Biochemist: The target is small ribosomal subunit protein uS5 from Campylobacter jejuni subsp. jejuni serotype O:6.

Target sequence: MEKYNREEFEEVIVDIGRVTKVVKGGRRFRFTALVIVGNRKGLVGVGYGKAKEVPDAIRKAVDDAFKNIVEVKTKGSTIAHDVEVKYNASRILLKPASEGTGVIAGGSTRPIVELAGIKDILTKSLGSNNSANVVRATIKALTMLKG

Starting nanobody, numbered sequentially along the chain: EVQLVESGGGVVQPGGSLRLSCAASGFISPFSFEYWYRQAAGIERELIASINYRGKTDYVDSVKGRFTISRDNSENTMYLQMNSLRAEDTGLYYCARLDFRLIRGLIYPIKDPYYWGQGTLVTVSS

Here is the predicted structure of the unmutated complex.
């Protein structure tokens, strides 16, 4: 049973990559997709997919993202308080910002905060810039917001 | 509608060189991945080289160091330079293109993003 109306969500690609899968008879390549879904109204999810072709990897990543939707508690156009989290080698700091500041974020963090509906925020990525870790750290940080 | 046309295939001796071209017509998205595939008789089509919109290239091990993918955006043409050709490189070579849409710094998928050429034949034999 689909809990969310997917028409209300945007689907944004963060990264398309390739991995090698060792199988009987040698090596095979699979494409990977890292996708953010969000409604710009406090709901956002991250998903990951692998497939022989990119469109299938994206579809799987979107399906995965909708299984992992989180609610982001905001305060007006921004967030209520500072949050710092670490996920593997990535560290993310989120800070409230005044109205009109806009979204100050790197490439992997920006789609998440924007699709969550945050309009004013300061972010800083410390440590590893691996897209998957940064995305996971950002989602984790957003779930810690208390409103 | 985007159409892809490969050219430059032919018959060469082992150790020889060929340069394949993939010319694109119609609207060309600046945010795309471009690929070369090859297909030998009785075998599934295999990806051998790729280049993205930032110029990052990637190759399968069997062609690495011998093949070079490149792109000329002013002519909407992708190339595959093939050196030190071997008998096992014989096959039908396809170019493919996967497009995306950029809106306000975000990358969105599009419906039916793949475009394929019809292929150009490369035969390596003495």
């Amino acid at each position: 049973m689909e809990k969310y109306n997917r028409e209300e969500f945007e689907e944004v690609i963060v990264d398309i990559g390739r991995v090698t899968k060792v199988v009987k008879g040698g090596r095979r390549f699979r494409f990977t997709a890292l996708v953010i879904v969000g409604n710009r109204k406090g709901l956002v999810g991250v998903g990951y997919g692998k497939a022989k072709e990119v469109p299938d990897a994206i579809r799987k990543a979107v399906d995965d993202a909708f299984k992992n939707i989180v609610e982001v508690k905001t305060k007006g156009s921004t967030i209520a308080h500072d949050v710092e989290v670490k996920y593997n080698a990535s560290r993310i700091l989120l800070k409230p910002a005044s109205e009109g500041t806009g979204v100050i974020a790197g490439g992997s963090t920006r789609p998440i905060v924007e699709l969550a509906g945050i309009k004013d925020i300061l972010t800083k990525s410390l440590g590893s810039n691996n897209s998957a870790n940064v995305v996971r750290a950002t989602i984790k940080a957003l779930t810690m917001l208390k409103g | 509608e985007v159409q892809l046309v490969e050219s430059g295939g032919g018959v060469v001796q082992p150790g020889g060189s060929l340069r394949l071209s993939c010319a694109a017509s119609g609207f060309i998205s600046p945010f795309s991945f471009e690929y070369w595939y090859r297909q030998a008789a009785g075998i599934e089509r295999e990806l051998i080289a790729s280049i993205n919109y930032r110029g990052k290239t990637d190759y399968v091990d069997s062609v690495k160091g011998r093949f070079t993918i490149s792109r000329d955006n002013s002519e909407n043409t992708m190339y595959l330079q093939m050196n030190s050709l071997r008998a096992e490189d014989t096959g039908l070579y396809y170019c493919a293109r996967l497009d995306f849409r950029l809106i306000r710094g975000l990358i969105y998928p599009i419906k039916d993003p793949y475009y394929w050429g019809q292929g150009t034949l490369v035969t390596v034999s003495s």

Structural biologist: All structures and binding outcomes here are computed predictions, and none has been measured.

Biochemist: The first step changes the binder's R to K at position 54, L to E at 102 and L to R at 106. Is that an upgrade?

Structural biologist: No, a large predicted downgrade, with no reliable pose. Of these positions, only L106 in CDR3 has steady contacts, against target V12 and P111. A charge may suit that nonpolar patch poorly, though its effect isn't isolated. The starting design remains the parent sequence.

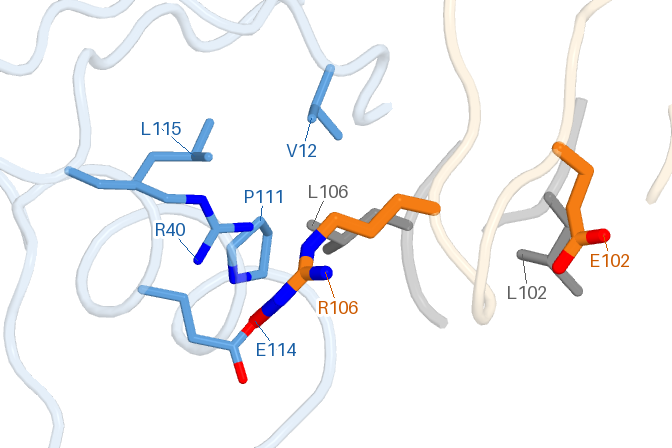
L106R and L102E, with old side chains gray, new ones orange, and target V12, R40, P111, E114 and L115 blue. Dashes in these pictures mark polar contacts in a single prediction; the text goes by what most predictions agree on, which may be fewer bonds.

Biochemist: Is I to V at position 107, with P to L at 109 and Y to F at 114, harmful or helpful?

Structural biologist: Helpful, the prediction says, and this becomes the parent sequence. In CDR3, V107 keeps the backbone hydrogen bond to target I13. L109 still lies against target I13 and I58, and adds packing and a backbone bond with E11. Proline lacks an amide hydrogen, so leucine plausibly pairs better with that target strand. F114 gives up a hydrogen bond to target E53 and covers V54 as well as P55. The credit can't be divided.

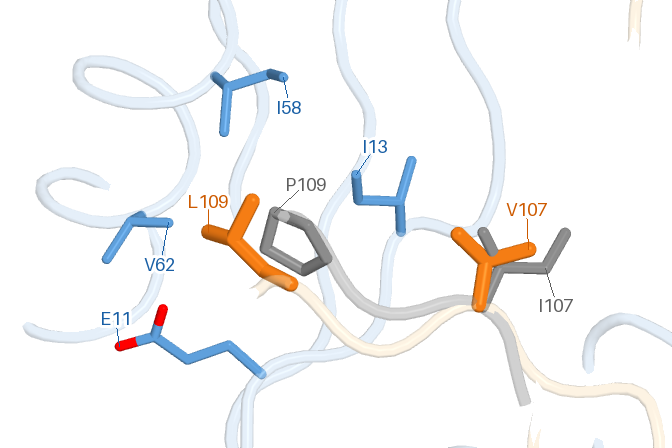
P109L and I107V beside target E11, I13, I58 and V62.

Biochemist: Any binding benefit from V to I at position 107 and L to P at 109?

Structural biologist: None. It's a severe predicted liability, leaving no dependable pose. Losing L109's backbone bond to target E11 may contribute. Yet the starting design docks with both residues, alongside Y114, so context seems to matter.

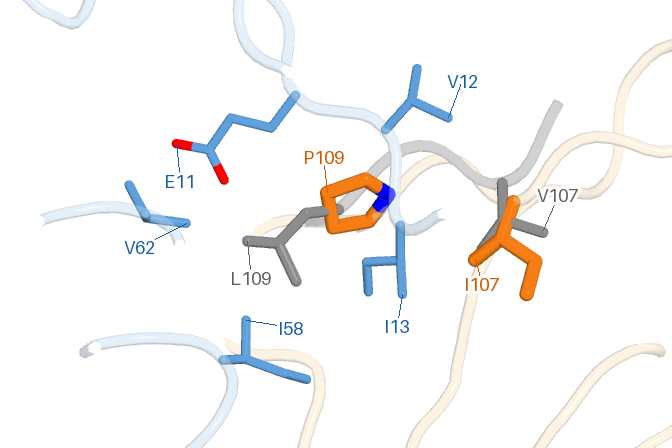
L109P and V107I beside target E11, V12, I13, I58 and V62.

Biochemist: With L to M at position 98 and V to R at 107, does the binder become less sticky?

Structural biologist: No, about equally sticky in the model, so the parent sequence stays. M98 in CDR3 reaches target I13 as well as I58. R107 keeps the backbone pairing, but trades packing against target I13 for hydrogen bonds to the backbone of I13 and V14. That position seems fairly tolerant.

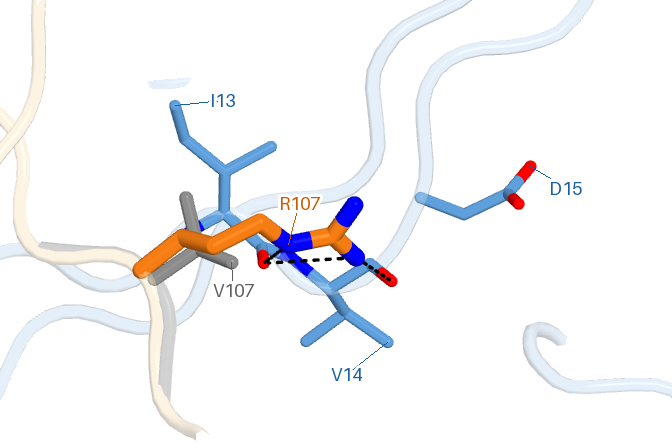
V107R beside target I13, V14 and D15.

Biochemist: With R to F at position 54 and K to P at 111, does it bind less or more avidly than the parent sequence?

Structural biologist: Far less avidly, by prediction. Neither position, in CDR2 and CDR3 respectively, steadily touches the target before or after, so direct contacts don't explain it. Elsewhere, binder F33 loses target I16. Proline might distort CDR3.

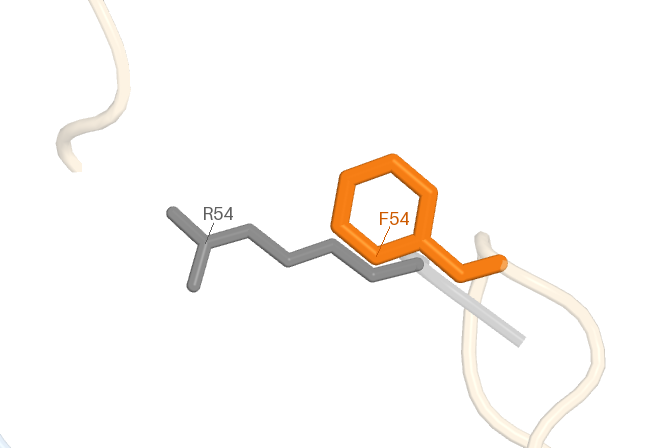
R54F, with no target residue near enough to draw.

Biochemist: Is F to Y at position 33, with Y to V at 53, an upgrade?

Structural biologist: No, a predicted downgrade. Y33 in CDR1 stays against target I16 and adds a hydrogen bond to its backbone, while position 53 in CDR2 has no steady contact either way. However, binder R104 and L106 both lose target R110, which may outweigh the new bond.

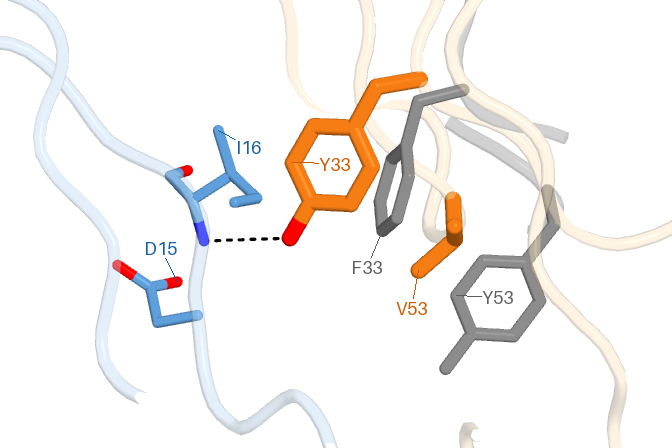
F33Y and Y53V, with target D15 and I16.

Biochemist: Is E to R at position 34, with Y to F at 108, harmful or helpful?

Structural biologist: Helpful, as modelled, and both enter the parent sequence. Position 34 in CDR1 makes no steady contact with either side chain. F108 in CDR3 still rests on target E10 and V12, but loses tyrosine's hydrogen bond to R40. Perhaps that bond doesn't repay the cost of taking the hydroxyl out of water.

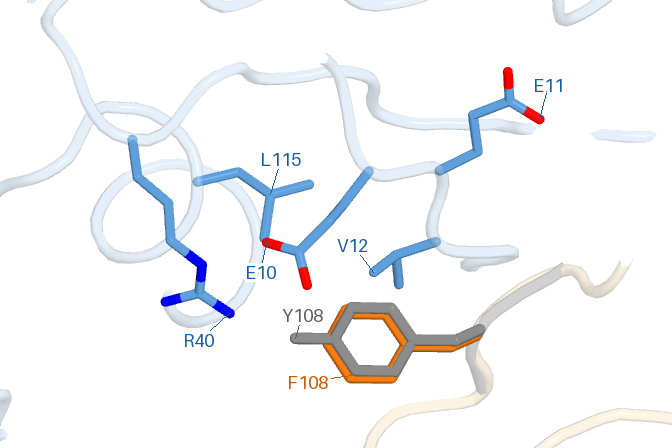
Y108F beside target E10, E11, V12, R40 and L115.

Biochemist: Any binding benefit from S to A at position 32 and F to Y at 108?

Structural biologist: None. It's a predicted liability. The bond to target R40 returns, while binder F114 loses target V54. Since R34 is still present, this hints that phenylalanine itself is preferable at 108. Position 32 in CDR1 has no steady contact before or after, but could act indirectly.

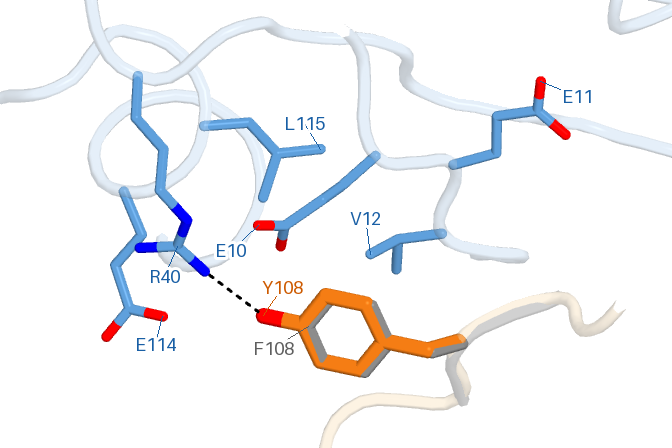
F108Y beside target E10, V12, R40 and their neighbours.

Biochemist: With D to E at position 58, I to V at 103 and L to F at 106, does the binder become less sticky?

Structural biologist: Yes, much less sticky in the prediction. E58 in CDR2 preserves the salt bridge to target R18, and position 103 in CDR3 remains without a steady partner. F106 keeps target P111 but moves from R110 to G107 and S108. Meanwhile, binder L98 loses target I58, and binder F108 loses target E10. CDR3 may be seated less well, though no single replacement can be blamed.

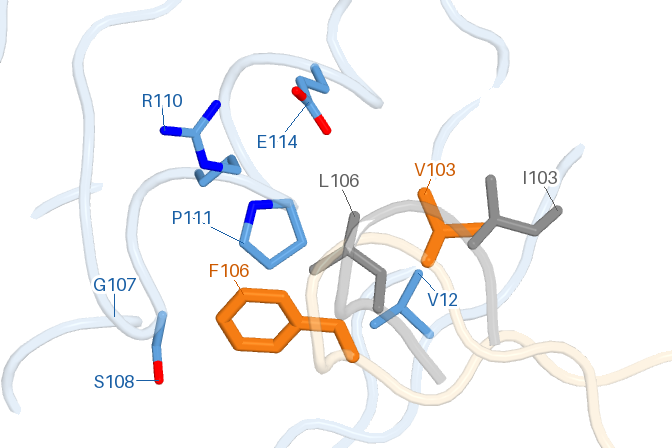
L106F and I103V, with target V12, G107, S108, R110, P111 and E114.

Biochemist: With F to Y at position 33 and F to V at 114, is binding less or more avid?

Structural biologist: Far less avid, as computed, with no trustworthy pose. In the parent sequence, F33 meets target I16, and F114 covers V54 and P55 on a target helix. Valine may be too short for that job, although Y33 also appears in an earlier setback.

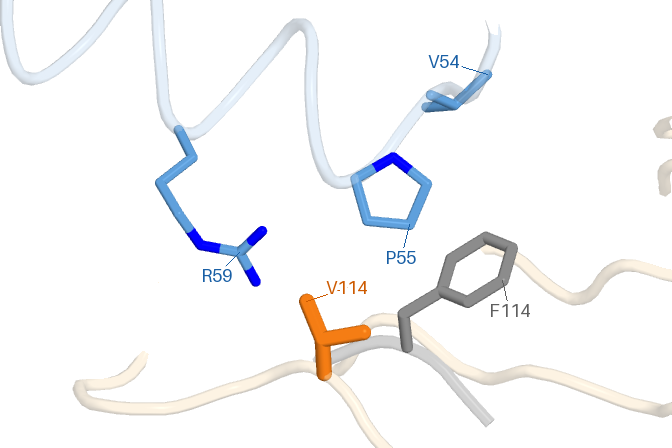
F114V beside target V54, P55 and R59.

Biochemist: Is G to Y at position 105, with F to M at 114, an upgrade?

Structural biologist: No, a steep predicted downgrade, and the binder's placement becomes uncertain. G105 in CDR3 only grazes target R110, but tyrosine could crowd or restrict the loop. Methionine also removes the flat ring from target V54 and P55. Either could be responsible.

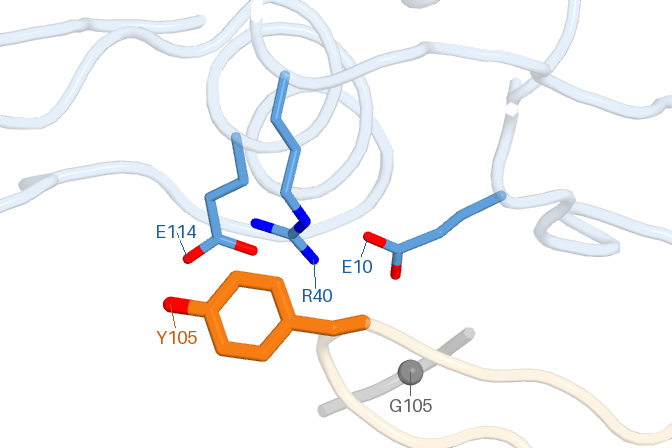
G105Y, with the old binder laid onto the new pose, near target E10, R40 and E114.

Biochemist: Is Y to P at position 53, with L to M at 106 and F to Y at 114, harmful or helpful?

Structural biologist: Very harmful, the model suggests. Position 53 still has no steady contact, and M106 keeps target R110 and P111. Y114 hydrogen-bonds to the backbone of target P55 and R59 but leaves V54. The pose shifts, and binder framework residue L47 loses target F31. The hydroxyl may favor a different seating, or proline may reshape CDR2.

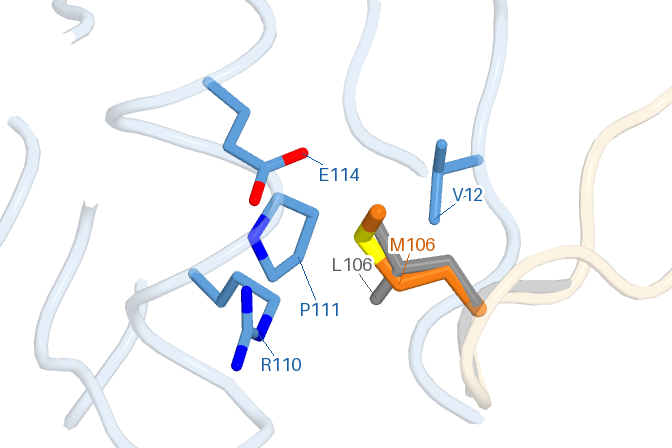
L106M beside target V12, R110, P111 and E114.

Biochemist: Any binding benefit from V to Y at position 107 and F to L at 114?

Structural biologist: None. It's a major predicted liability, without a credible pose. Tyrosine may fit poorly where valine meets target I13, or leucine may cover target V54 and P55 less well than a ring does.

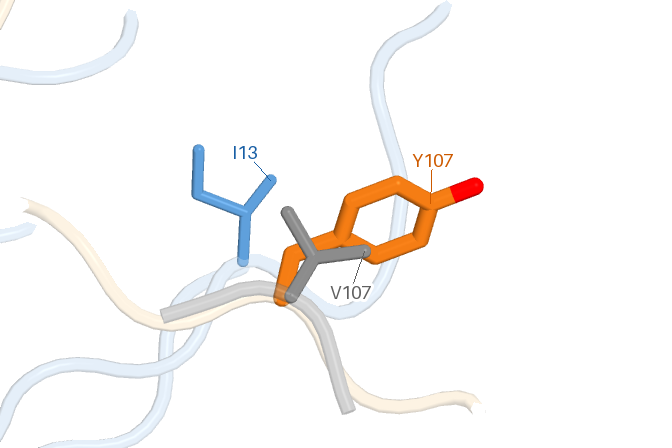
V107Y beside target I13.

Biochemist: With L to F at position 106 and V to M at 107, does the binder become less sticky?

Structural biologist: No, it's predicted to be stickier, and it becomes the parent sequence. F106 keeps target R110 and P111 and extends to V12 and E114. M107 preserves the packing and backbone bond with target I13. Binder Y35 gains target F31, and binder L98 gains target I16 and V54. The larger ring plausibly fills its patch better, but F106 fares badly alongside E58 and V103, so its company seems to matter.

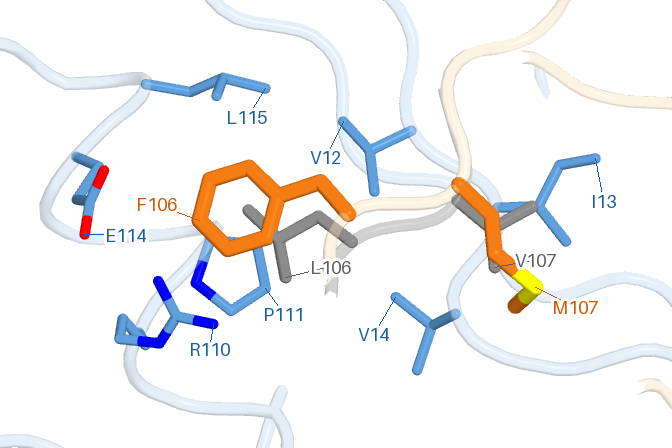
L106F and V107M beside target V12, I13, R110, P111, E114 and their neighbours.

Biochemist: With M to S at position 107 and F to S at 114, does it bind less or more avidly?

Structural biologist: Much less avidly, by prediction, and no convincing pose emerges. Small, polar serines probably can't replace the nonpolar packing against target I13, V54 and P55.

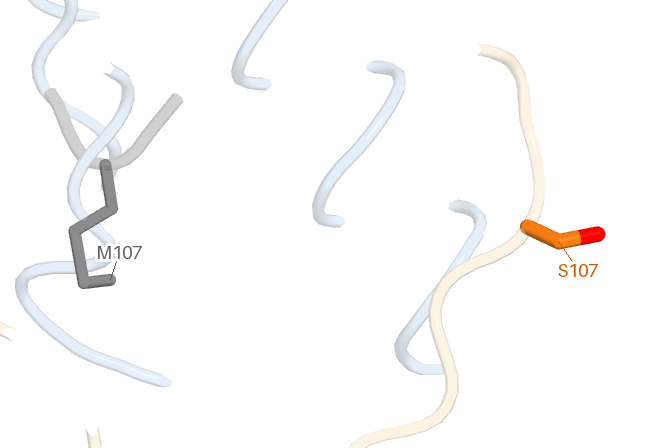
M107S, with the old binder laid onto the new pose and no target residue near enough to draw.

Biochemist: Is M to I at position 107, with L to P at 109, an upgrade?

Structural biologist: No, a large predicted downgrade, again without a reliable pose. Isoleucine can sit against target I13, as it does in the starting design. I suspect proline more, since it cannot donate a backbone hydrogen bond to target E11, but the replacements aren't separated.

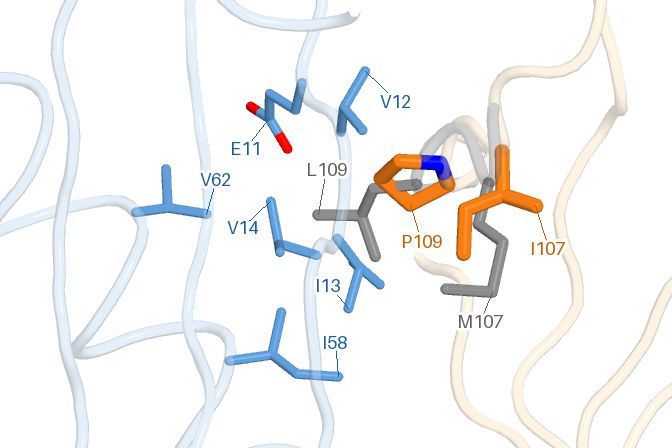
L109P and M107I beside target E11, I13, I58 and their neighbours.

Biochemist: Which design is best overall?

Structural biologist: The one from step fourteen, predicted to be far better than the start, with a confidently modelled interface. It carries R34, F106, M107, F108, L109 and F114.

Final sequence: EVQLVESGGGVVQPGGSLRLSCAASGFISPFSFRYWYRQAAGIERELIASINYRGKTDYVDSVKGRFTISRDNSENTMYLQMNSLRAEDTGLYYCARLDFRLIRGFMFLIKDPFYWGQGTLVTVSS

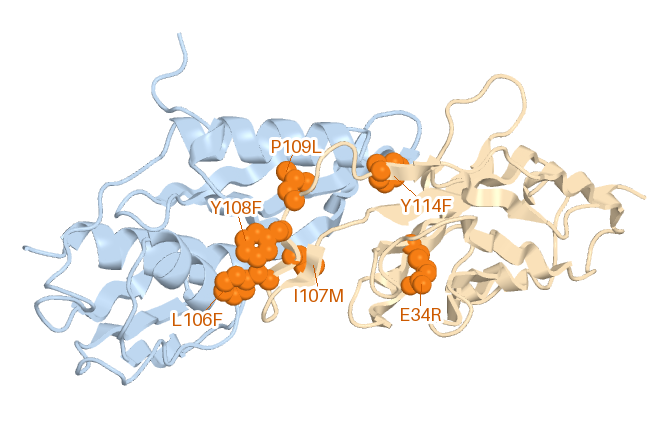
The final complex, with the target pale blue, the binder pale orange and side chains that differ from the start as orange spheres.

Biochemist: What does this target want from a binder?

Structural biologist: The predictions favor a CDR3 that pairs its backbone with target E11 and I13 and surrounds that pairing with nonpolar side chains. That means leucine at 109, methionine or valine at the more tolerant 107, and phenylalanine at 108. Alongside M107, they favor phenylalanine at 106, spanning target V12 and the helix around P111. Binder F114 and L98 cover the helix bearing target V54, P55 and I58.

Around that core, the best model has binder F33 on target I16, binder Y35 and L47 on target F31, and acidic binder D58 and D61 paired with target R18 and R27.

The predictions disfavor designs with proline at 109, arginine at 106 or no aromatic ring at 114, and those adding tyrosine hydroxyls at 33, 108 or 114 fare worse despite new hydrogen bonds. Each preference is inferred from replacements made in combination.